# Side-chain swaps in a minibinder against a phage gp6-like connector protein

The target was a phage gp6-like head-tail connector protein from Oscillospiraceae.

Target sequence: MDRTSELEKVYRQLPDITDDDKLIVNDLYDDCYNIALEKSNRKTGQETSALLAIIRGTTIAAYNKRGDEGMTGSTTGGQSFSYQDLEDQLTKRILGANLRVYRL

Starting minibinder sequence: SELTPEERAELQRFLNRMSAVYDSKNKEIEPMDELQRELQGLSSNVKRHLREALREGSQSDDYEETVNLNPKAFIAVMRRLLQ

Predicted starting complex, target first:
């Protein structure tokens, strides 16, 4: 897996992203990547194209949700996309795609 | 050695359990982790036959590192062994 190449794929789907906001995307991507390996029972180097697509898609969704919450101008009780939300979404997508592996 | 009748029954029970989990509408981690533990607990000869059958049918680069199993492919292999 080439992290830089994967991040560029994410940036292309976020047309107004600034360099500062790319740092936020990078952190979200890294969280999604680590969670995805755990929930698919895989190690570094065992990613498939299907798994990488789920990681990128979840990163984009999380980033866009953060932006939507900020656009309302809410200063109290704002709903941020938590680490648990990433875990739940990644789990659903990974198991639904049958991407969790078994070991003998 | 070939699978004994007891070993075939063991494999059939595991196949039935795995099929039931993957026929479920809601896929959850806990049933899959339970299946992982049951897989590890299969008798040595059953596991040996599974490894050999998976090696023969492998079309994945990650087959040789570990026996990392796509669930559909794994179910298909078990069905073939029990025919």
């Amino acid at each position: 897996m080439d992290r830089t190449s994967e991040l560029e794929k994410v940036y292309r789907q976020l047309p107004d992203i600034t360099d500062d906001d790319k740092l936020i995307v990078n952190d979200l991507y890294d969280d999604c990547y680590n969670i995805a390996l755990e929930k698919s029972n895989r190690k570094t180097g065992q990613e498939t194209s299907a798994l990488l697509a789920i990681i990128r898609g979840t990163t984009i969704a999380a980033y866009n949700k953060r932006g939507d919450e900020g656009m309302t101008g809410s200063t109290t009780g704002g709903q941020s996309f938590s680490y648990q939300d990433l875990e739940d979404q990644l789990t659903k997508r990974i198991l639904g795609a049958n991407l969790r592996v078994y070991r003998l | 050695s070939e699978l004994t009748p007891e070993e075939r029954a063991e494999l059939q029970r595991f196949l039935n359990r795995m099929s039931a989990v993957y026929d479920s509408k809601n896929k959850e981690i806990e049933p899959m982790d339970e299946l992982q533990r049951e897989l590890q607990g299969l008798s040595s000869n059953v596991k040996r036959h599974l490894r050999e059958a998976l090696r023969e049918g492998s079309q994945s680069d990650d087959y040789e590192e570990t026996v990392n199993l796509n669930p559909k492919a794994f179910i298909a292999v078990m069905r073939r062994l029990l025919q």

Binding was never measured, and every structure and outcome described here came from computational prediction.

## Lys27Glu/Leu39Tyr

Swapping in Lys27Glu/Leu39Tyr left a far weaker predicted binder than the starting design. Binder Lys27, in a loop, had rested against target Leu95, and binder Leu39, in helix 2, against target Leu104. The variant could not be placed reliably on the target, so its contacts were unknown. A carboxylate near one leucine or a bulky phenol beside the other could have been responsible, but the design did not separate the two.

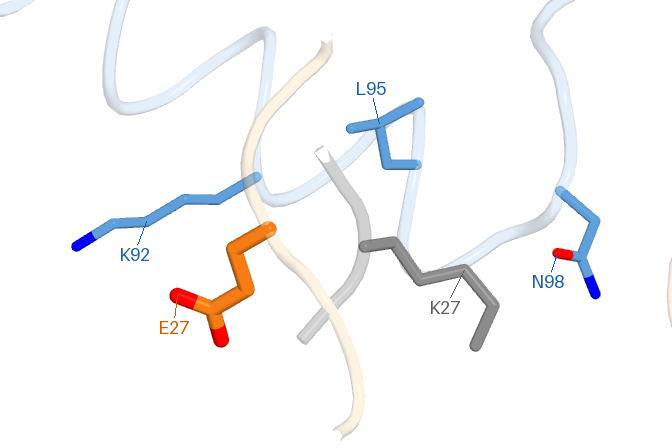
Lys27Glu near target Lys92, Leu95 and Asn98, with the old side chain in gray, the new one in orange and target residues in blue. These views use one predicted model apiece and draw its polar contacts as dashes; some don't hold up in repeat predictions, and the text doesn't count them.

## Arg51Glu

Predicted engagement of the target waned with Arg51Glu. This binder position in helix 3 touched target Leu104 both before and after, so the contacts alone did not explain the loss. Leu104 ends the target chain, and its terminal carboxylate may have suited a nearby arginine better than a glutamate.

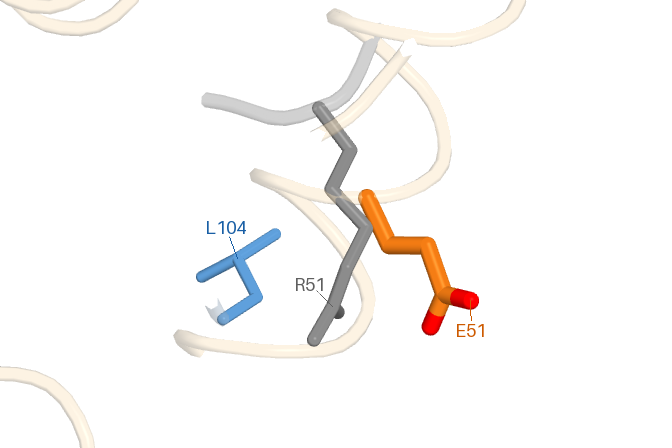
Arg51Glu beside target Leu104.

## Leu39Phe

Versus the best design so far, still the starting sequence, Leu39Phe was predicted to bind far worse. Binder Leu39 had met target Leu104, whereas phenylalanine yielded no dependable binding arrangement. Because the swap kept the position hydrophobic, size or shape was the likely problem. It also suggested that the earlier tyrosine here could have been damaging without any help from Lys27Glu.

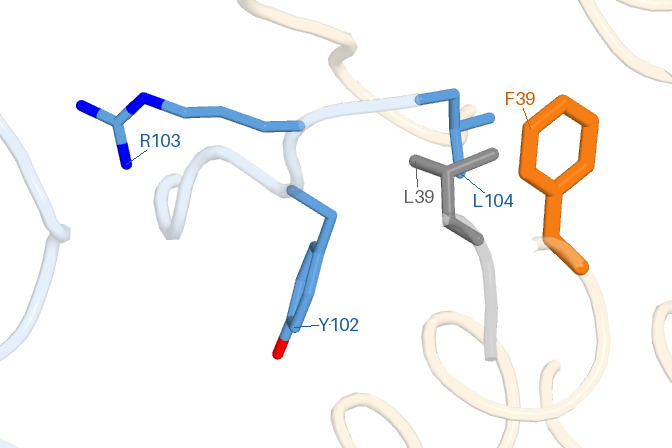
Leu39Phe with target Tyr102, Arg103 and Leu104.

## Lys27Leu/Met32Pro

The Lys27Leu/Met32Pro variant was modelled as associating far less readily than the starting design. Binder Leu27 still reached target Leu95, and binder Pro32 kept the methionine's contacts with target Leu95 and Arg100. However, binder Ile29 lost target Thr91 and Leu95, while binder Leu39 picked up target Tyr102. Proline cannot donate a backbone hydrogen bond and may have distorted helix 2 enough to displace Ile29, although a contribution from Lys27Leu could not be excluded.

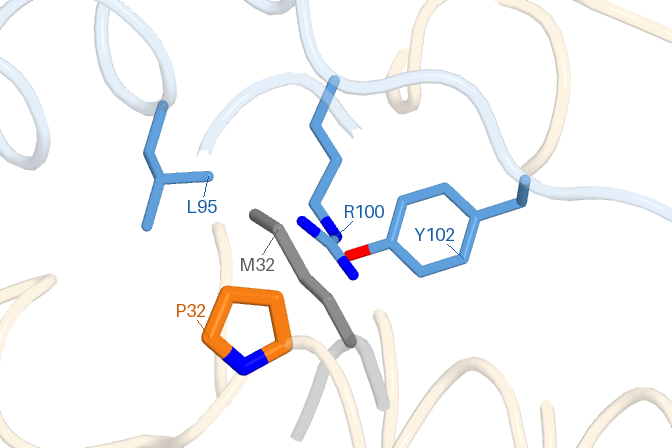
Met32Pro with target Leu95, Arg100 and Tyr102.

## Met32Val/Asn68Asp

When Met32Val/Asn68Asp was introduced, the computed complex was weaker. Binder Val32 retained the contacts with target Leu95 and Arg100. Binder loop residue Asn68 had lain against target Val101, but aspartate only grazed Val101 and neighbouring Tyr102. Either valine's poorer fit to a helix or a new charge beside a hydrophobic side chain might have accounted for the loss.

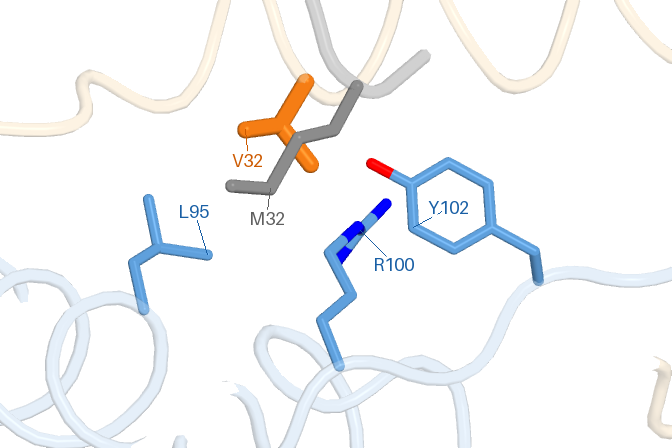
Met32Val with target Leu95, Arg100 and Tyr102.

## Gln36Glu/Leu50Asp

As a result of Gln36Glu/Leu50Asp, predicted affinity fell sharply. Binder Gln36, in helix 2, had contacted target Tyr102 and Arg103 and hydrogen-bonded to the Arg103 backbone. Binder Leu50, in helix 3, had sat against target Leu104. No trustworthy complex emerged for the variant. Both swaps were plausible causes, since glutamate lacks the amide's hydrogen-bond donor and aspartate put a charge where two leucines had met.

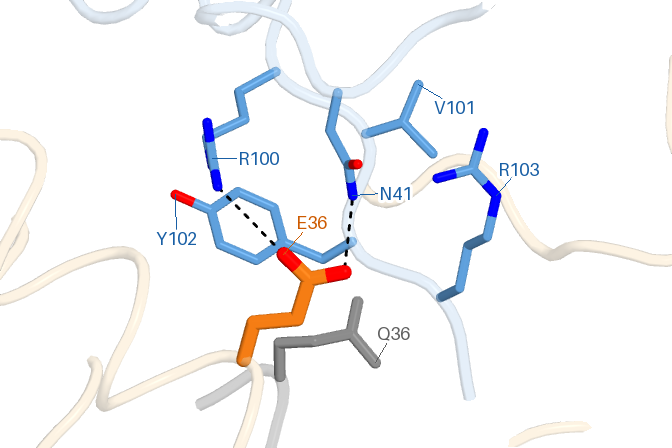
Gln36Glu with target Asn41, Arg100, Val101, Tyr102 and Arg103.

## Tyr22Val/Leu39Tyr

Swapping in Tyr22Val/Leu39Tyr made the expected binding far weaker. Binder Tyr22, in helix 1, had touched target Asn98 and Tyr102 and hydrogen-bonded to the latter, while binder Leu39 had touched target Leu104. The variant's position on the target was uncertain. Valine's share was unknown, but every design with an aromatic ring at binder position 39 had fared similarly, which pointed to limited room there.

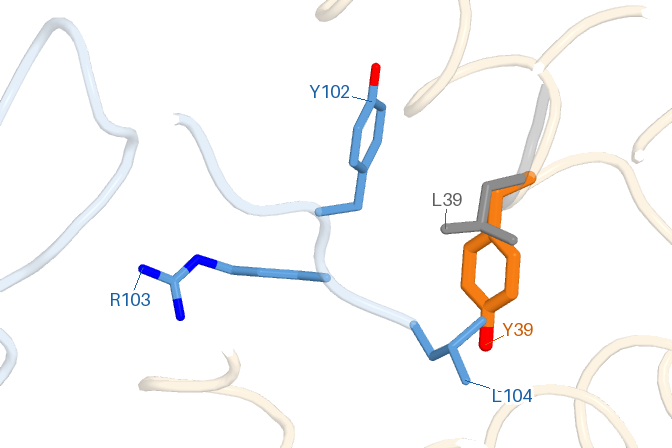
Leu39Tyr, with the variant laid onto the earlier design's pose, beside target Tyr102, Arg103 and Leu104.

## Tyr22Phe/Ile29Ala

Modelled engagement by the Tyr22Phe/Ile29Ala variant dropped steeply. Binder Phe22 stayed against target Tyr102, but without the hydrogen bond or the contact with target Asn98. Binder Ile29 had spanned target Thr91, Leu95 and Arg100, whereas alanine merely brushed the first two. The loss of hydrophobic bulk at position 29 echoed the Ile29 contacts lost in the proline design, though neither design isolated that effect.

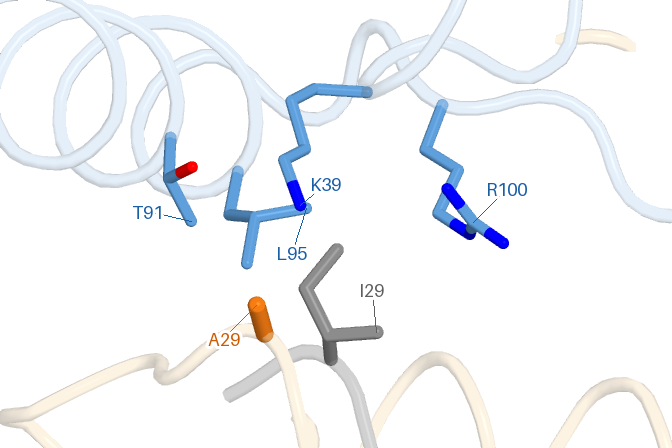
Ile29Ala with target Lys39, Thr91, Leu95 and Arg100.

## Asp62Glu

Against the best design so far, Asp62Glu was predicted to bind about equally well. Neither residue at this binder loop position made a lasting contact with the target, and the charge was conserved, so the extra methylene probably had little to affect. The swap was not kept.

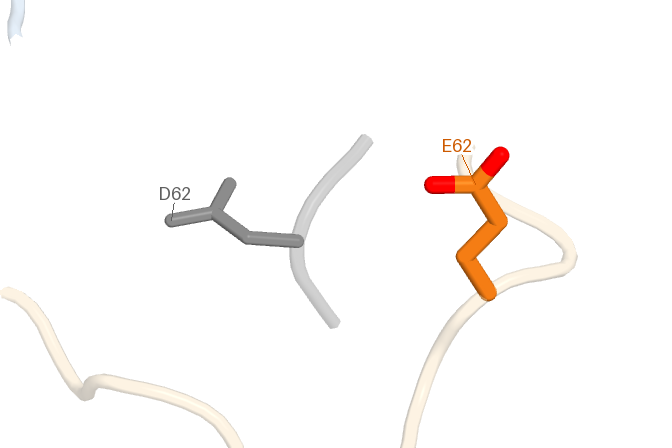
Asp62Glu, with the old binder laid onto the new pose and no target residue close enough to draw.

## Met18Trp

The Met18Trp variant was expected to associate less readily than the starting design. Both side chains at this position in binder helix 1 leaned on target Tyr102. Elsewhere, binder Met32 gained a contact with that tyrosine, and binder Pro71 lost its contact with target Asn98. The large indole may have rearranged a neighbourhood that flexible methionine fitted more easily.

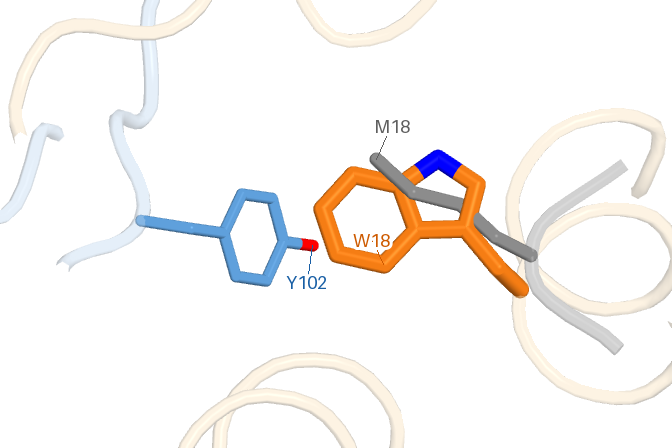
Met18Trp beside target Tyr102.

## Gln36Leu

With Gln36Leu introduced, the predicted complex was far weaker. Binder Gln36 had lain along target Tyr102 and Arg103, but the leucine variant found no reliable placement. Leucine has similar bulk and cannot form the side-chain hydrogen bond to the target Arg103 backbone. This single swap therefore suggested that the amide mattered, consistent with the earlier design carrying glutamate here.

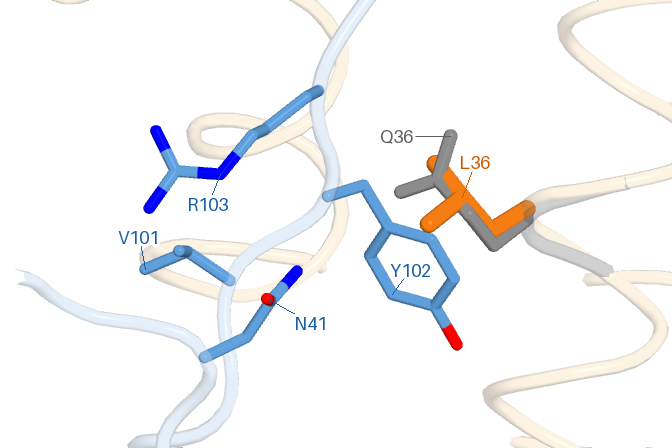
Gln36Leu, with the variant laid onto the earlier design's pose, near target Asn41, Val101, Tyr102 and Arg103.

## Leu35Gln

After Leu35Gln, computed affinity roughly held. Binder position 35, in helix 2, remained against target Tyr102. Binder Met32 and Pro71 gained contacts with that ring, and binder Val67 formed a backbone-to-backbone hydrogen bond with target Leu104. In exchange, binder Tyr22 lost its packing and hydrogen bond with target Tyr102, and Met32 let go of target Leu95. The gains and losses may have cancelled, and the swap was not carried forward.

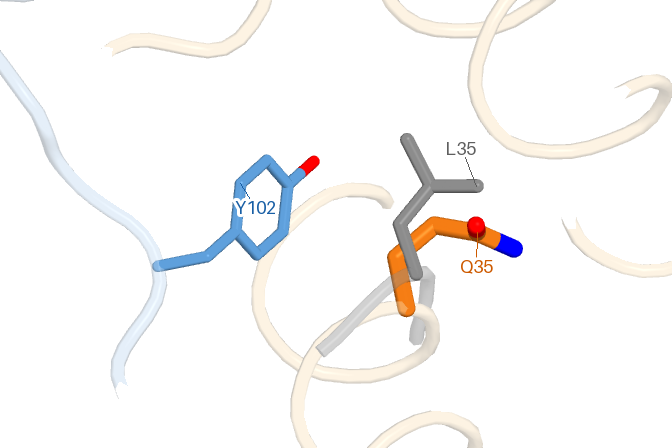
Leu35Gln beside target Tyr102.

## Tyr22Gln

Swapping in Tyr22Gln gave a stronger predicted binder, which became the best design so far. Binder Gln22 hydrogen-bonded to target Asn98, replacing the tyrosine's interactions with Asn98 and Tyr102. Binder Met32 gained target Tyr102, and binder Pro71 moved its contact from target Asn98 to Tyr102. A slimmer side chain that could still hydrogen-bond may have let these neighbours close around the target ring. Valine and phenylalanine, each tried only alongside another swap, had offered no such polar group.

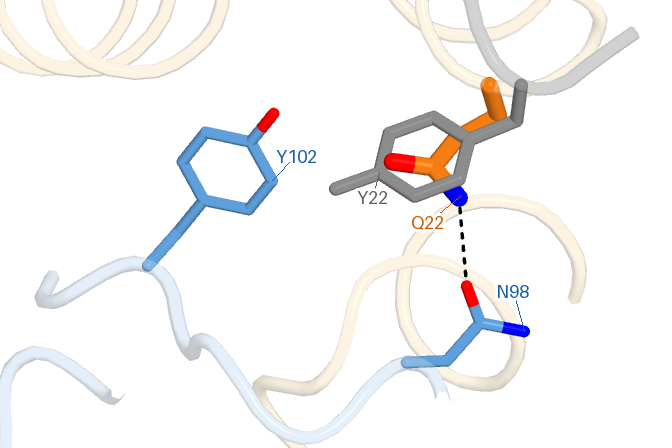
Tyr22Gln with target Asn98 and Tyr102.

## Lys27Phe

Predicted engagement weakened when Lys27Phe was added to the Tyr22Gln design. Binder Phe27 kept the contact with target Leu95 and also reached target Gly96, so the contacts did not account for the result. A hydrophobic ring may have suited this loop less well than lysine, which can pack with its stem while leaving its charged tip in water.

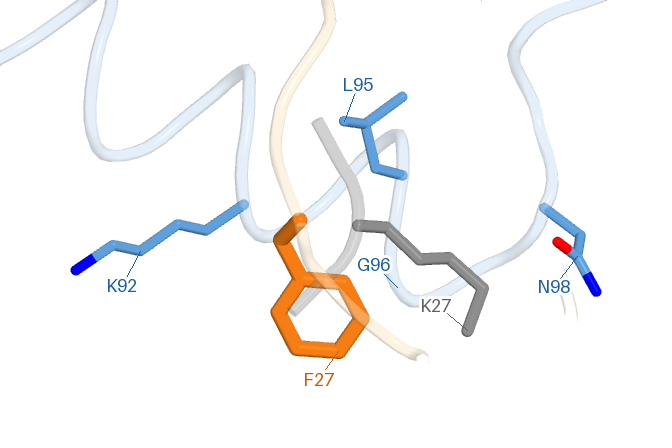
Lys27Phe with target Lys92, Leu95, Gly96 and Asn98.

## Ser58Glu

Compared with the best design so far, Ser58Glu was modelled to bind about as well. This binder loop position had no persistent target contact as either serine or glutamate, so the added charge apparently found no partner. Only Tyr22Gln was carried forward.

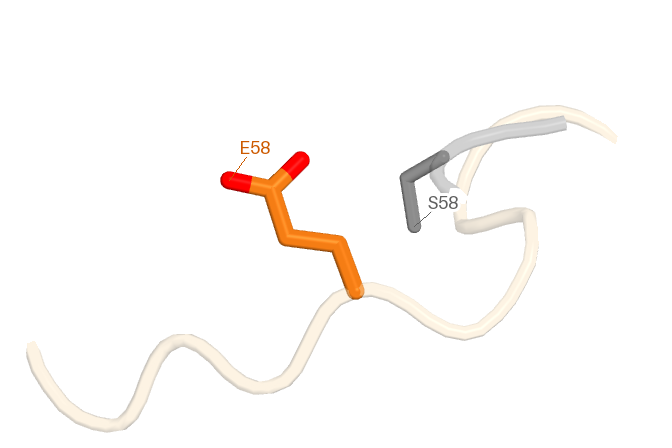
Ser58Glu, with the old binder laid onto the new pose and no target residue near enough to show.

## Thr66Gly/Asn70Glu

The Thr66Gly/Asn70Glu variant was predicted to associate more readily than the Tyr22Gln design, and both loop swaps were kept. Binder Asn70 had only skimmed target Asn98 and Val101, whereas Glu70 formed a salt bridge with target Arg42. Binder Thr66 had made no regular contact, and Gly66 lightly touched target Arg103 and Leu104.

Between the swaps, binder Asn68 gained a hydrogen bond to target Arg103, and binder Leu69 settled against the same arginine. Target Tyr102 gained a hydrogen bond with binder Gln22 but lost contact with binder Met32 and Phe74. The salt bridge may have anchored the loop while glycine let it bend, but neither swap was tested alone.

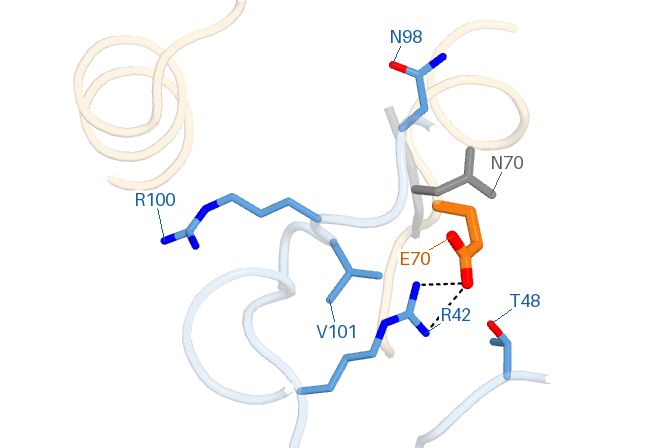
Asn70Glu with target Arg42, Thr48, Asn98, Arg100 and Val101.

## Tyr22Gln/Thr66Gly/Asn70Glu

The best design overall carried Tyr22Gln/Thr66Gly/Asn70Glu. It was predicted to bind far better than the starting design, and its interface was modelled with confidence.

Final sequence: SELTPEERAELQRFLNRMSAVQDSKNKEIEPMDELQRELQGLSSNVKRHLREALREGSQSDDYEEGVNLEPKAFIAVMRRLLQ

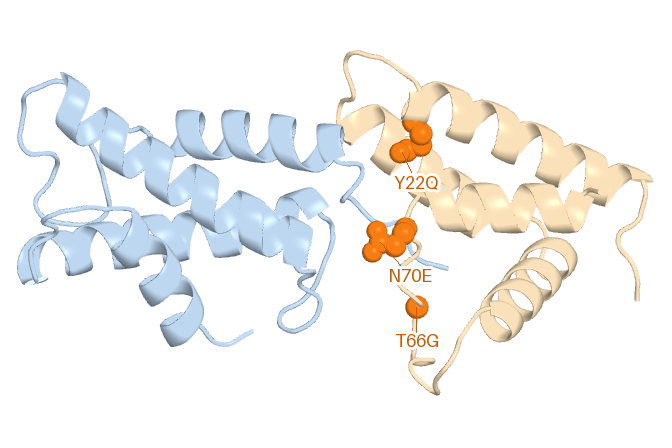
The whole final complex, with the target in pale blue, the binder in pale orange and the side chains that differ from the start as orange spheres.

## What the predictions favored for this target

The predictions favored a binder that enclosed the target's C-terminal stretch, Arg100 to Leu104. Binder Leu39, Lys47, Leu50 and Arg51 surrounded target Leu104, with leucine preferred to an aromatic ring at 39 and arginine to glutamate at 51. Binder Gln36 and Gln40 hydrogen-bonded to the target Arg103 backbone, and position 36 appeared to need its amide. Binder Asp33 paired with target Arg100, although neither it nor Gln40 was varied.

Around target Tyr102, flexible side chains of moderate size were favored: methionine over tryptophan at binder position 18, glutamine over tyrosine at 22, and either leucine or glutamine at 35. Against target Leu95, the better designs retained binder Lys27, Ile29 and Met32. In the loop before helix 4, binder Gly66 and Glu70 were favored as a pair, with the acid reaching target Arg42. Glutamates at binder positions 58 and 62, which lacked a target partner, made little difference.

The clearest swaps to avoid were those predicted to weaken binding on their own: Leu39Phe and Gln36Leu above all, then Arg51Glu, Met18Trp and Lys27Phe. Paired swaps also argued, less directly, against alanine at binder position 29, proline or valine at 32, tyrosine at 39, glutamate at 36, and aspartate at 50 or 68.